# Tuning a Minibinder for Ribonuclease VapC

Our target is the Actinomycetes ribonuclease VapC.

Target sequence: MIVLDASALVDVVADRPAKDAVLAQMEGEHIIAPGHQLAEVSSAVIRLLRADELSAVQARRALADAAALVQEVVPTDHDQLRRAFELRDSIRVLDGLYVALAERHRCRLVTTDGRLARAKPPCDVTFVEVP

Starting binder: MSLKEQMKMYYELYKQATDPAEKEIYLMFFIQAFIIKNLKNLEKALEAVERLFEAGEAGDDEEVERLMEELIQ

Predicted starting complex, target first:
Amino acid sequence: MIVLDASALVDVVADRPAKDAVLAQMEGEHIIAPGHQLAEVSSAVIRLLRADELSAVQARRALADAAALVQEVVPTDHDQLRRAFELRDSIRVLDGLYVALAERHRCRLVTTDGRLARAKPPCDVTFVEVP
Amino acid sequence: MSLKEQMKMYYELYKQATDPAEKEIYLMFFIQAFIIKNLKNLEKALEAVERLFEAGEAGDDEEVERLMEELIQ
Repeated sequence: MIVLDASALVDVVADRPAKDAVLAQMEGEHIIAPGHQLAEVSSAVIRLLRADELSAVQARRALADAAALVQEVVPTDHDQLRRAFELRDSIRVLDGLYVALAERHRCRLVTTDGRLARAKPPCDVTFVEVP
Repeated sequence: MSLKEQMKMYYELYKQATDPAEKEIYLMFFIQAFIIKNLKNLEKALEAVERLFEAGEAGDDEEVERLMEELIQ
């Protein structure tokens, strides 16, 4: 079981350089995410579309693939919200929801976001880098 | 709870929230439910989501509320 950060899912579905390295981390794992992951992926996909790094067809396919790749979206409850707000001095609140989910399930958080990894969140982080 | 009922709930929570960080969270939860509800019509969904993100980034709370209400229909 792993928590998959939106950054990592974007790299897979938008065919970014970290794609194969992220897929290796997902192999054989049950993939979970908090209840806003697909919203974050859509924001990133829109930005890539506007930068001409994806076509309209590619952008819509990336979002469909993202929706299909996560086996379980975990509803965010009040305790997870409170935990994310507790961490807000060092971790953006939306990122803190991923951290809170990883803490609850005692599993690693897979991310390609260096800022989140450098923040030293209170969970087991797998930071996937492009060589 | 149905995806339409979830969208209505997050719309009401968005309107009630006064903290901008809370508003952002409820907007994101609304967008998530909307995308899942509209997976078979992703072209239309993506256009609507872009308008919501633009309004949210502009801090235009009234436009976000208007768009949420429209999308619940």

Every structure we discuss is a computed model, and every binding outcome is a prediction rather than a measurement.

## Step 1: E43K + V49S

We begin on the binder's third helix, where Glu43 grazes the target's Arg60 and Val49 rests against its Ile46.

Predicted binding is greatly reduced, and no reliable complex emerges. Lysine may repel Arg60, but we cannot separate that from the serine's effect. The starting design remains our baseline.

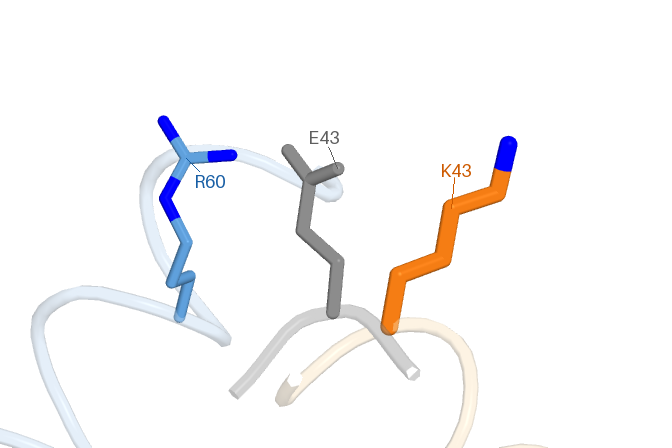
E43K near Arg60, with the old side chain gray, the new one orange and target residues blue. Here and below, any dashes link polar atoms that lie close in one sampled model; the text counts only contacts that most of the models share.

## Step 2: Y11L + I36E

The binder's Tyr11 has no steady target contact, while Ile36 only brushes the target's Leu38.

This pair ranks far better and becomes the baseline. Neither new residue holds a contact, although the binder's Phe53 now reaches the target's Ile46. The contacts hardly explain so large a gain.

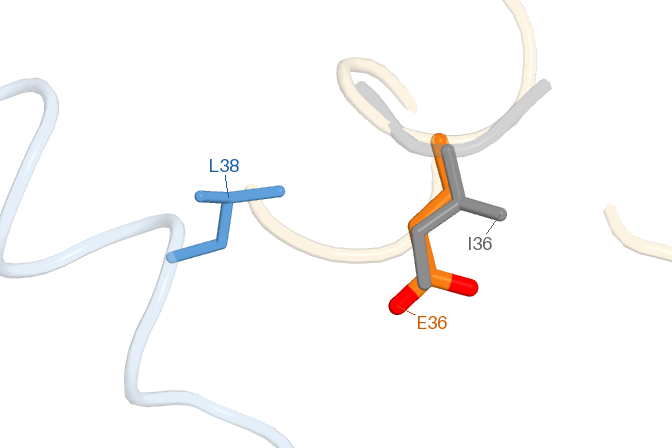
I36E beside the target's Leu38.

## Step 3: E24D + L39K

On the binder's second helix, Glu24 lies against the target's Leu94. In the following loop, Leu39 skims the target's Ala67.

Predicted affinity falls sharply, leaving the binder's placement uncertain. Perhaps aspartate is too short to cover Leu94, or lysine's charge suits the alanine's surroundings poorly.

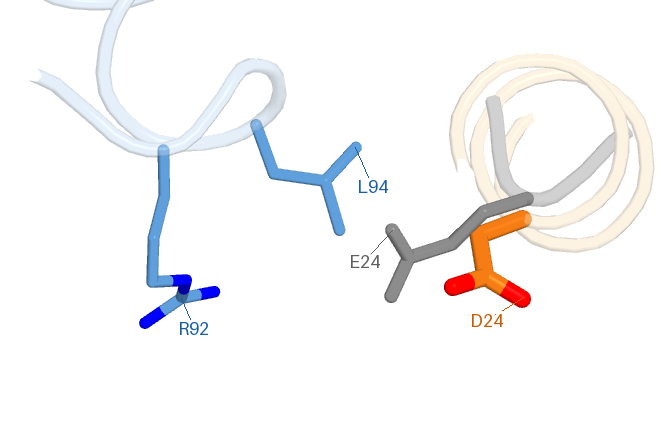
E24D with the target's Arg92 and Leu94.

## Step 4: F29Y + L39M

The binder's Phe29 nestles against the target's His36, Thr76 and Leu97, and Leu39 lightly touches Ala67.

The variant ranks lower, so we keep the baseline. Tyr29 hydrogen-bonds to Thr76 and meets Gly35 but leaves Leu97, while Met39 contacts the target's Ala64. The binder's Glu54 also loses its salt bridge to Arg50. The new contacts apparently fail to repay these losses.

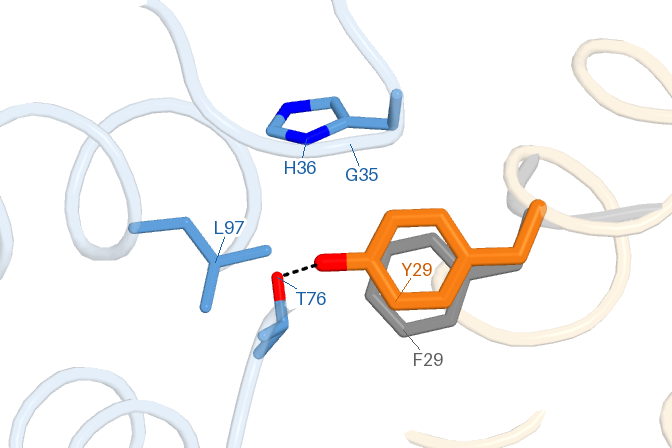
F29Y among the target's Gly35, His36, Thr76 and Leu97.

## Step 5: I25L + L46Q

Here we change two hydrophobic binder residues. Ile25 covers the target's Leu81, Phe85 and Val93, and Leu46 sits against its Ile46 and Leu63.

Together they are predicted to be strongly deleterious. Leu25 retains only Leu81. Gln46 keeps Leu63 and hydrogen-bonds to Ala59's backbone but lets go of Ile46, and neighboring binder residues lose contacts too. Poorer hydrophobic packing is the likely cost.

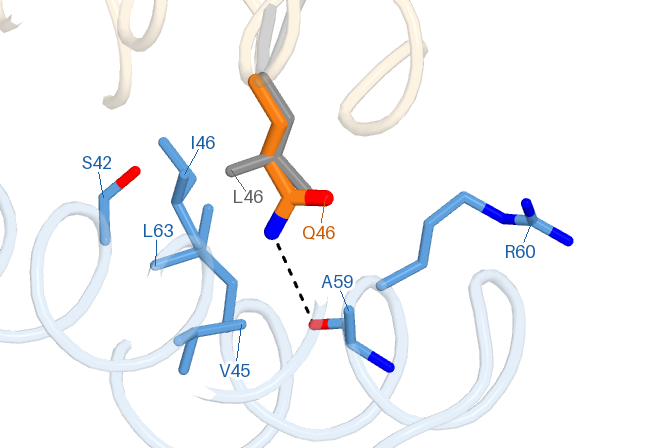
L46Q with the target's Ile46, Ala59 and Leu63.

## Step 6: L39Q + L46H

The binder's Leu39 just reaches the target's Ala67, while Leu46 leans on its Ile46 and Leu63.

This design ranks much worse and has no dependable binding position. Both mutations make a leucine polar, and histidine may be a poor match for that greasy patch.

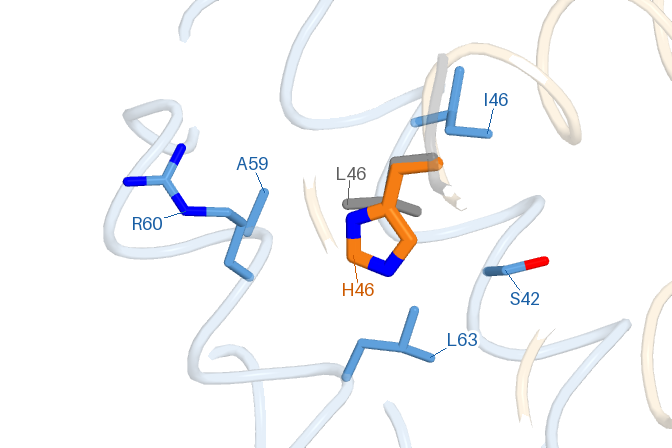
L46H, overlaid on the baseline's pose, near the target's Ile46 and Leu63.

## Step 7: I31P + E43R

The binder's Ile31 contacts the target's Ala39, and in this baseline Glu43 forms a salt bridge with Arg60.

Predicted binding is severely reduced, with no trustworthy complex to inspect. Proline lacks the backbone NH that helical hydrogen bonding needs, and arginine would face a like charge. Either could be responsible.

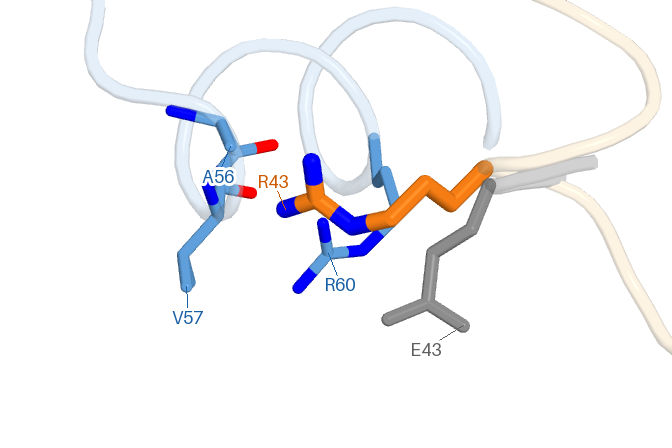
E43R, overlaid on the baseline's pose, near the target's Ala56, Val57 and Arg60.

## Step 8: L46W + V49D

The binder's Leu46 and Val49 share the target's Ile46, with the leucine also touching Leu63.

We see a steep fall in predicted affinity. Trp46 contacts Ala59, Arg60 and Leu63, but both it and the binder's Phe53 lose Ile46. Asp49 stays against Ile46 and hydrogen-bonds to Ser42. The bulky ring may disturb packing, and a charge beside isoleucine may be costly.

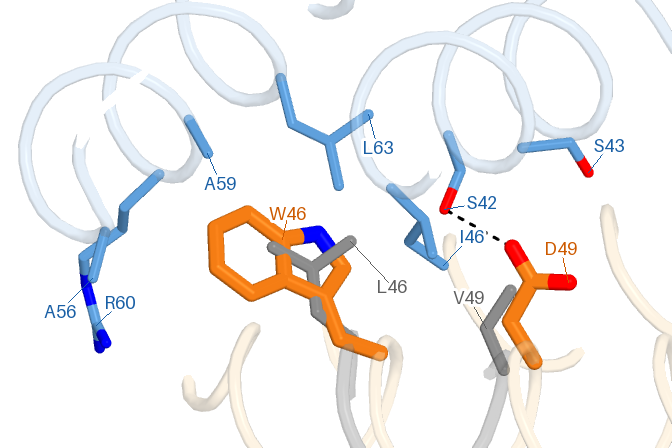
L46W + V49D around the target's Ser42, Ile46, Arg60 and Leu63.

## Step 9: Y26F + K37L

Back on the binder's second helix, Tyr26 glances off the target's Leu81, and Lys37 has no lasting target contact.

Predicted binding is improved, and we carry both mutations forward. Neither new residue steadily touches the target. These more hydrophobic side chains might stabilize the binder itself, but the contacts offer no explanation.

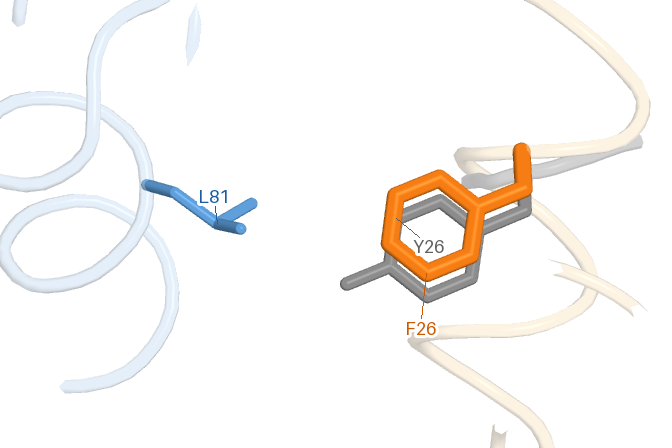
Y26F near the target's Leu81.

## Step 10: E43W + L46F

The binder's Glu43 rests on the target's Arg60 and pairs with its charge. Leu46 now touches the target's Ile46, Arg60 and Leu63.

The result ranks far lower. Trp43 meets the target's Leu49, Ala56 and Arg60, and Phe46 meets Val45, Ile46, Leu49 and Leu63. Yet the salt bridge disappears, and the binder's Ile35, Leu42 and Phe53 each lose packing. The rings plausibly displace their neighbors.

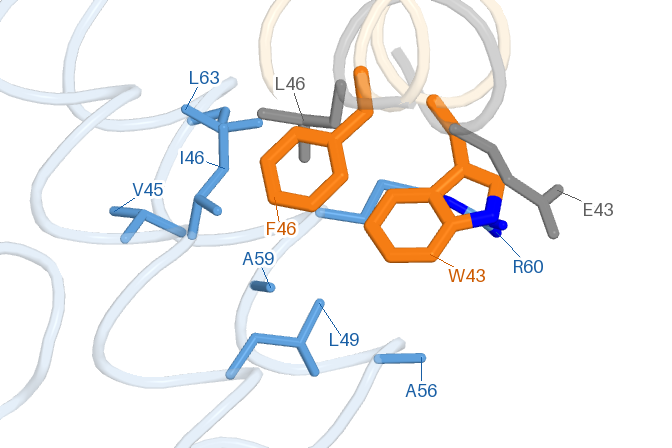
E43W + L46F with the target's Ile46, Leu49, Arg60 and Leu63.

## Step 11: V49S + F53H

The binder's Val49 and Phe53 both lie on the target's Ile46, and Phe53 also covers Ser43.

The pair is predicted to be beneficial, giving us a new baseline. His53 keeps Ser43 and hydrogen-bonds to the target's Ser42 and Ala39 backbone, while Ser49 only grazes Ser42 and Ile46.

Histidine probably suits these polar groups, though its effect isn't isolated. Notice that V49S, part of step 1's loss, is tolerated here, and that the gain comes despite Glu43 losing the target's Arg60.

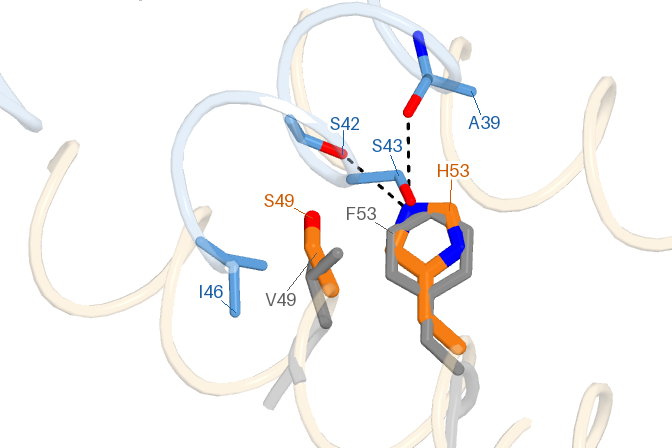
V49S + F53H with the target's Ala39, Ser42, Ser43 and Ile46.

## Step 12: L46Y + E54R

The binder's Leu46 now sits among the target's Ile46, Ala59, Arg60 and Leu63, and Glu54 forms a salt bridge with Arg50.

Predicted affinity drops greatly, and the binder finds no convincing position. Tyrosine may crowd the leucine's site, while arginine could turn attraction to Arg50 into repulsion.

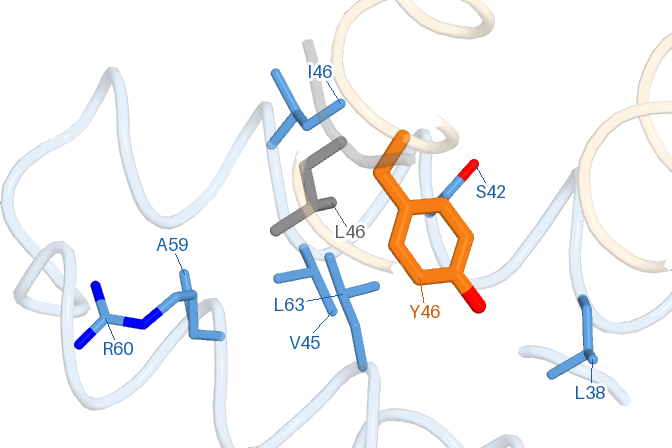
L46Y among the target's Ile46, Ala59, Arg60 and Leu63.

## Step 13: F29H + E50W

The binder's Phe29 touches the target's Gly35, His36, Thr76 and Leu97. Glu50 lies against Ile46 and Arg50, forming a salt bridge with the latter.

Predicted binding is essentially unchanged, so the baseline stays. Like tyrosine earlier, His29 gives up Leu97 and hydrogen-bonds to Thr76. Trp50 keeps both packing partners without the salt bridge. Gains and losses may simply cancel.

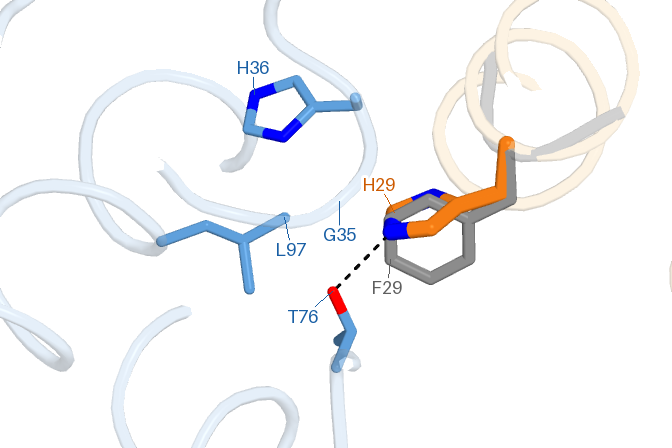
F29H with the target's Gly35, His36, Thr76 and Leu97.

## Step 14: A21R + I31A

The binder's small Ala21 sits against the target's Phe85, and Ile31 against its Ala39.

This combination ranks far worse, without a credible complex. Arginine may not fit beside Phe85, and alanine may be too small to cover Ala39.

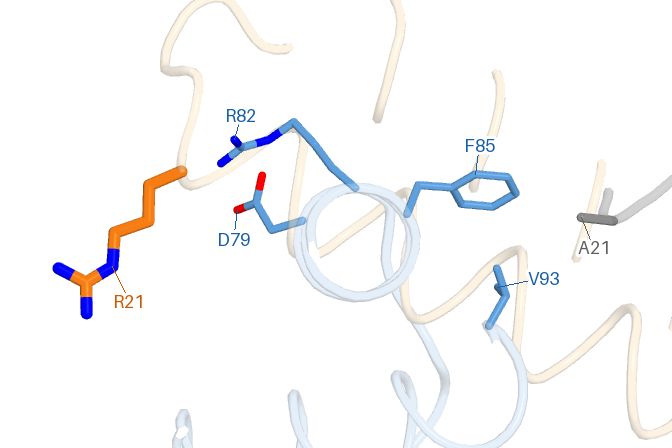
A21R, overlaid on the baseline's pose, near the target's Arg82, Phe85 and Val93.

## Step 15: M28F + E54R

The binder's Met28 spans the target's Ala39, Glu40 and Leu94, while Glu54 pairs with Arg50.

The prediction is strongly deleterious, and the binding position becomes unclear. A rigid ring may not fit where flexible methionine does. However, E54R also appeared in step 12's loss, so it could be the cause.

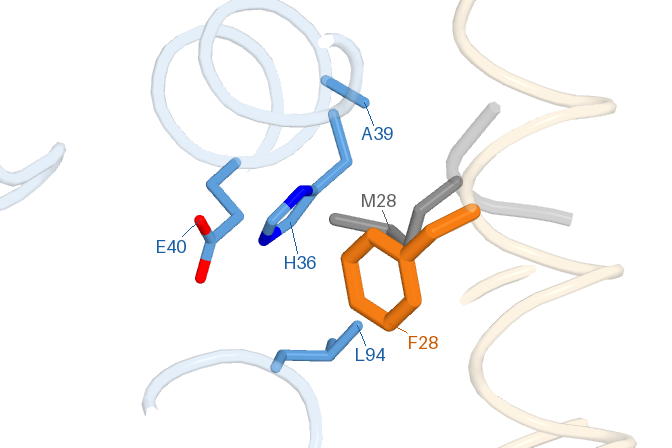
M28F among the target's His36, Ala39, Glu40 and Leu94.

## Step 16: A21E + E24K

The binder's Ala21 touches the target's Phe85, and Glu24 rests on its Leu94.

Predicted binding is much reduced, with no reliable arrangement of the chains. A long, charged residue at 21 may again fit poorly, though the charge reversal at 24 could matter as much.

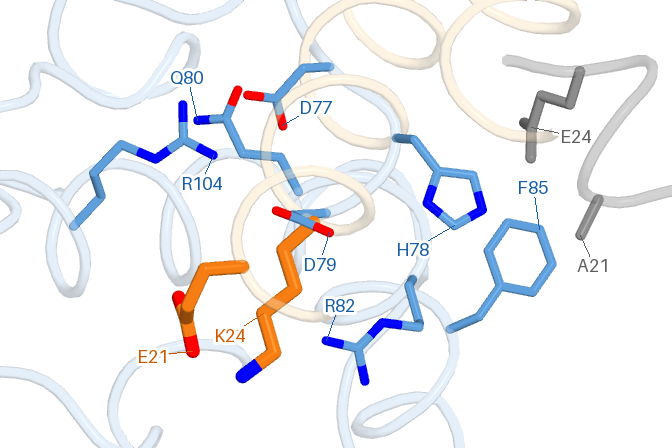
A21E + E24K, overlaid on the baseline's pose, with the target's Asp79, Arg82 and Phe85.

## What this target wants

Our best design comes from step 11 and carries Y11L + Y26F + I36E + K37L + V49S + F53H. It ranks far above the start, and its interface is modeled with confidence.

Final binder: MSLKEQMKMYLELYKQATDPAEKEIFLMFFIQAFIELNLKNLEKALEASERLHEAGEAGDDEEVERLMEELIQ

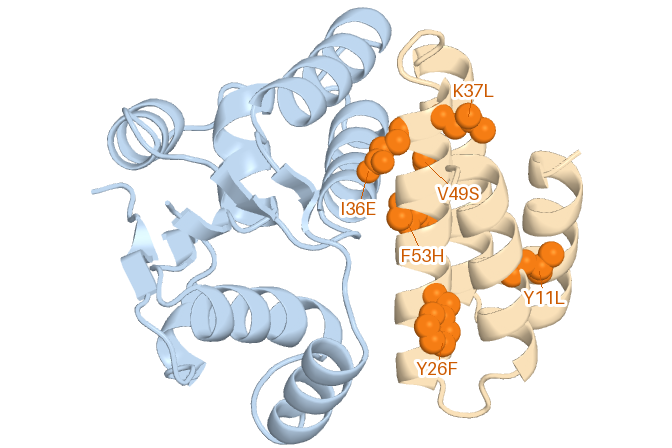
The final complex, with the target pale blue, the binder pale orange and changed side chains as orange spheres.

Because mutations came in pairs, each preference is an inference. On the binder's second helix, the predictions favor small Ala21 and branched Ile25 against the target's Phe85, Glu24 and flexible Met28 over Leu94, and Ile31 on Ala39. Position 29 wants a ring near His36, with phenylalanine retained and histidine apparently tolerated. Gln32, never varied, hydrogen-bonds to the target's backbone from Gln37 to Ala39.

On the third helix, they favor leucine at 46 against the target's Ile46 and Leu63, since every polar or aromatic replacement came with a large loss. They also favor small Ser49 together with hydrogen-bonding His53 near the target's Ser42, and acidic Glu54 facing Arg50. Even positions without steady contacts can matter.

The predictions argue against proline within the second helix, long charged side chains at 21, positive charges facing the target's Arg50 or Arg60, and bulky rings that gain contacts at their neighbors' expense.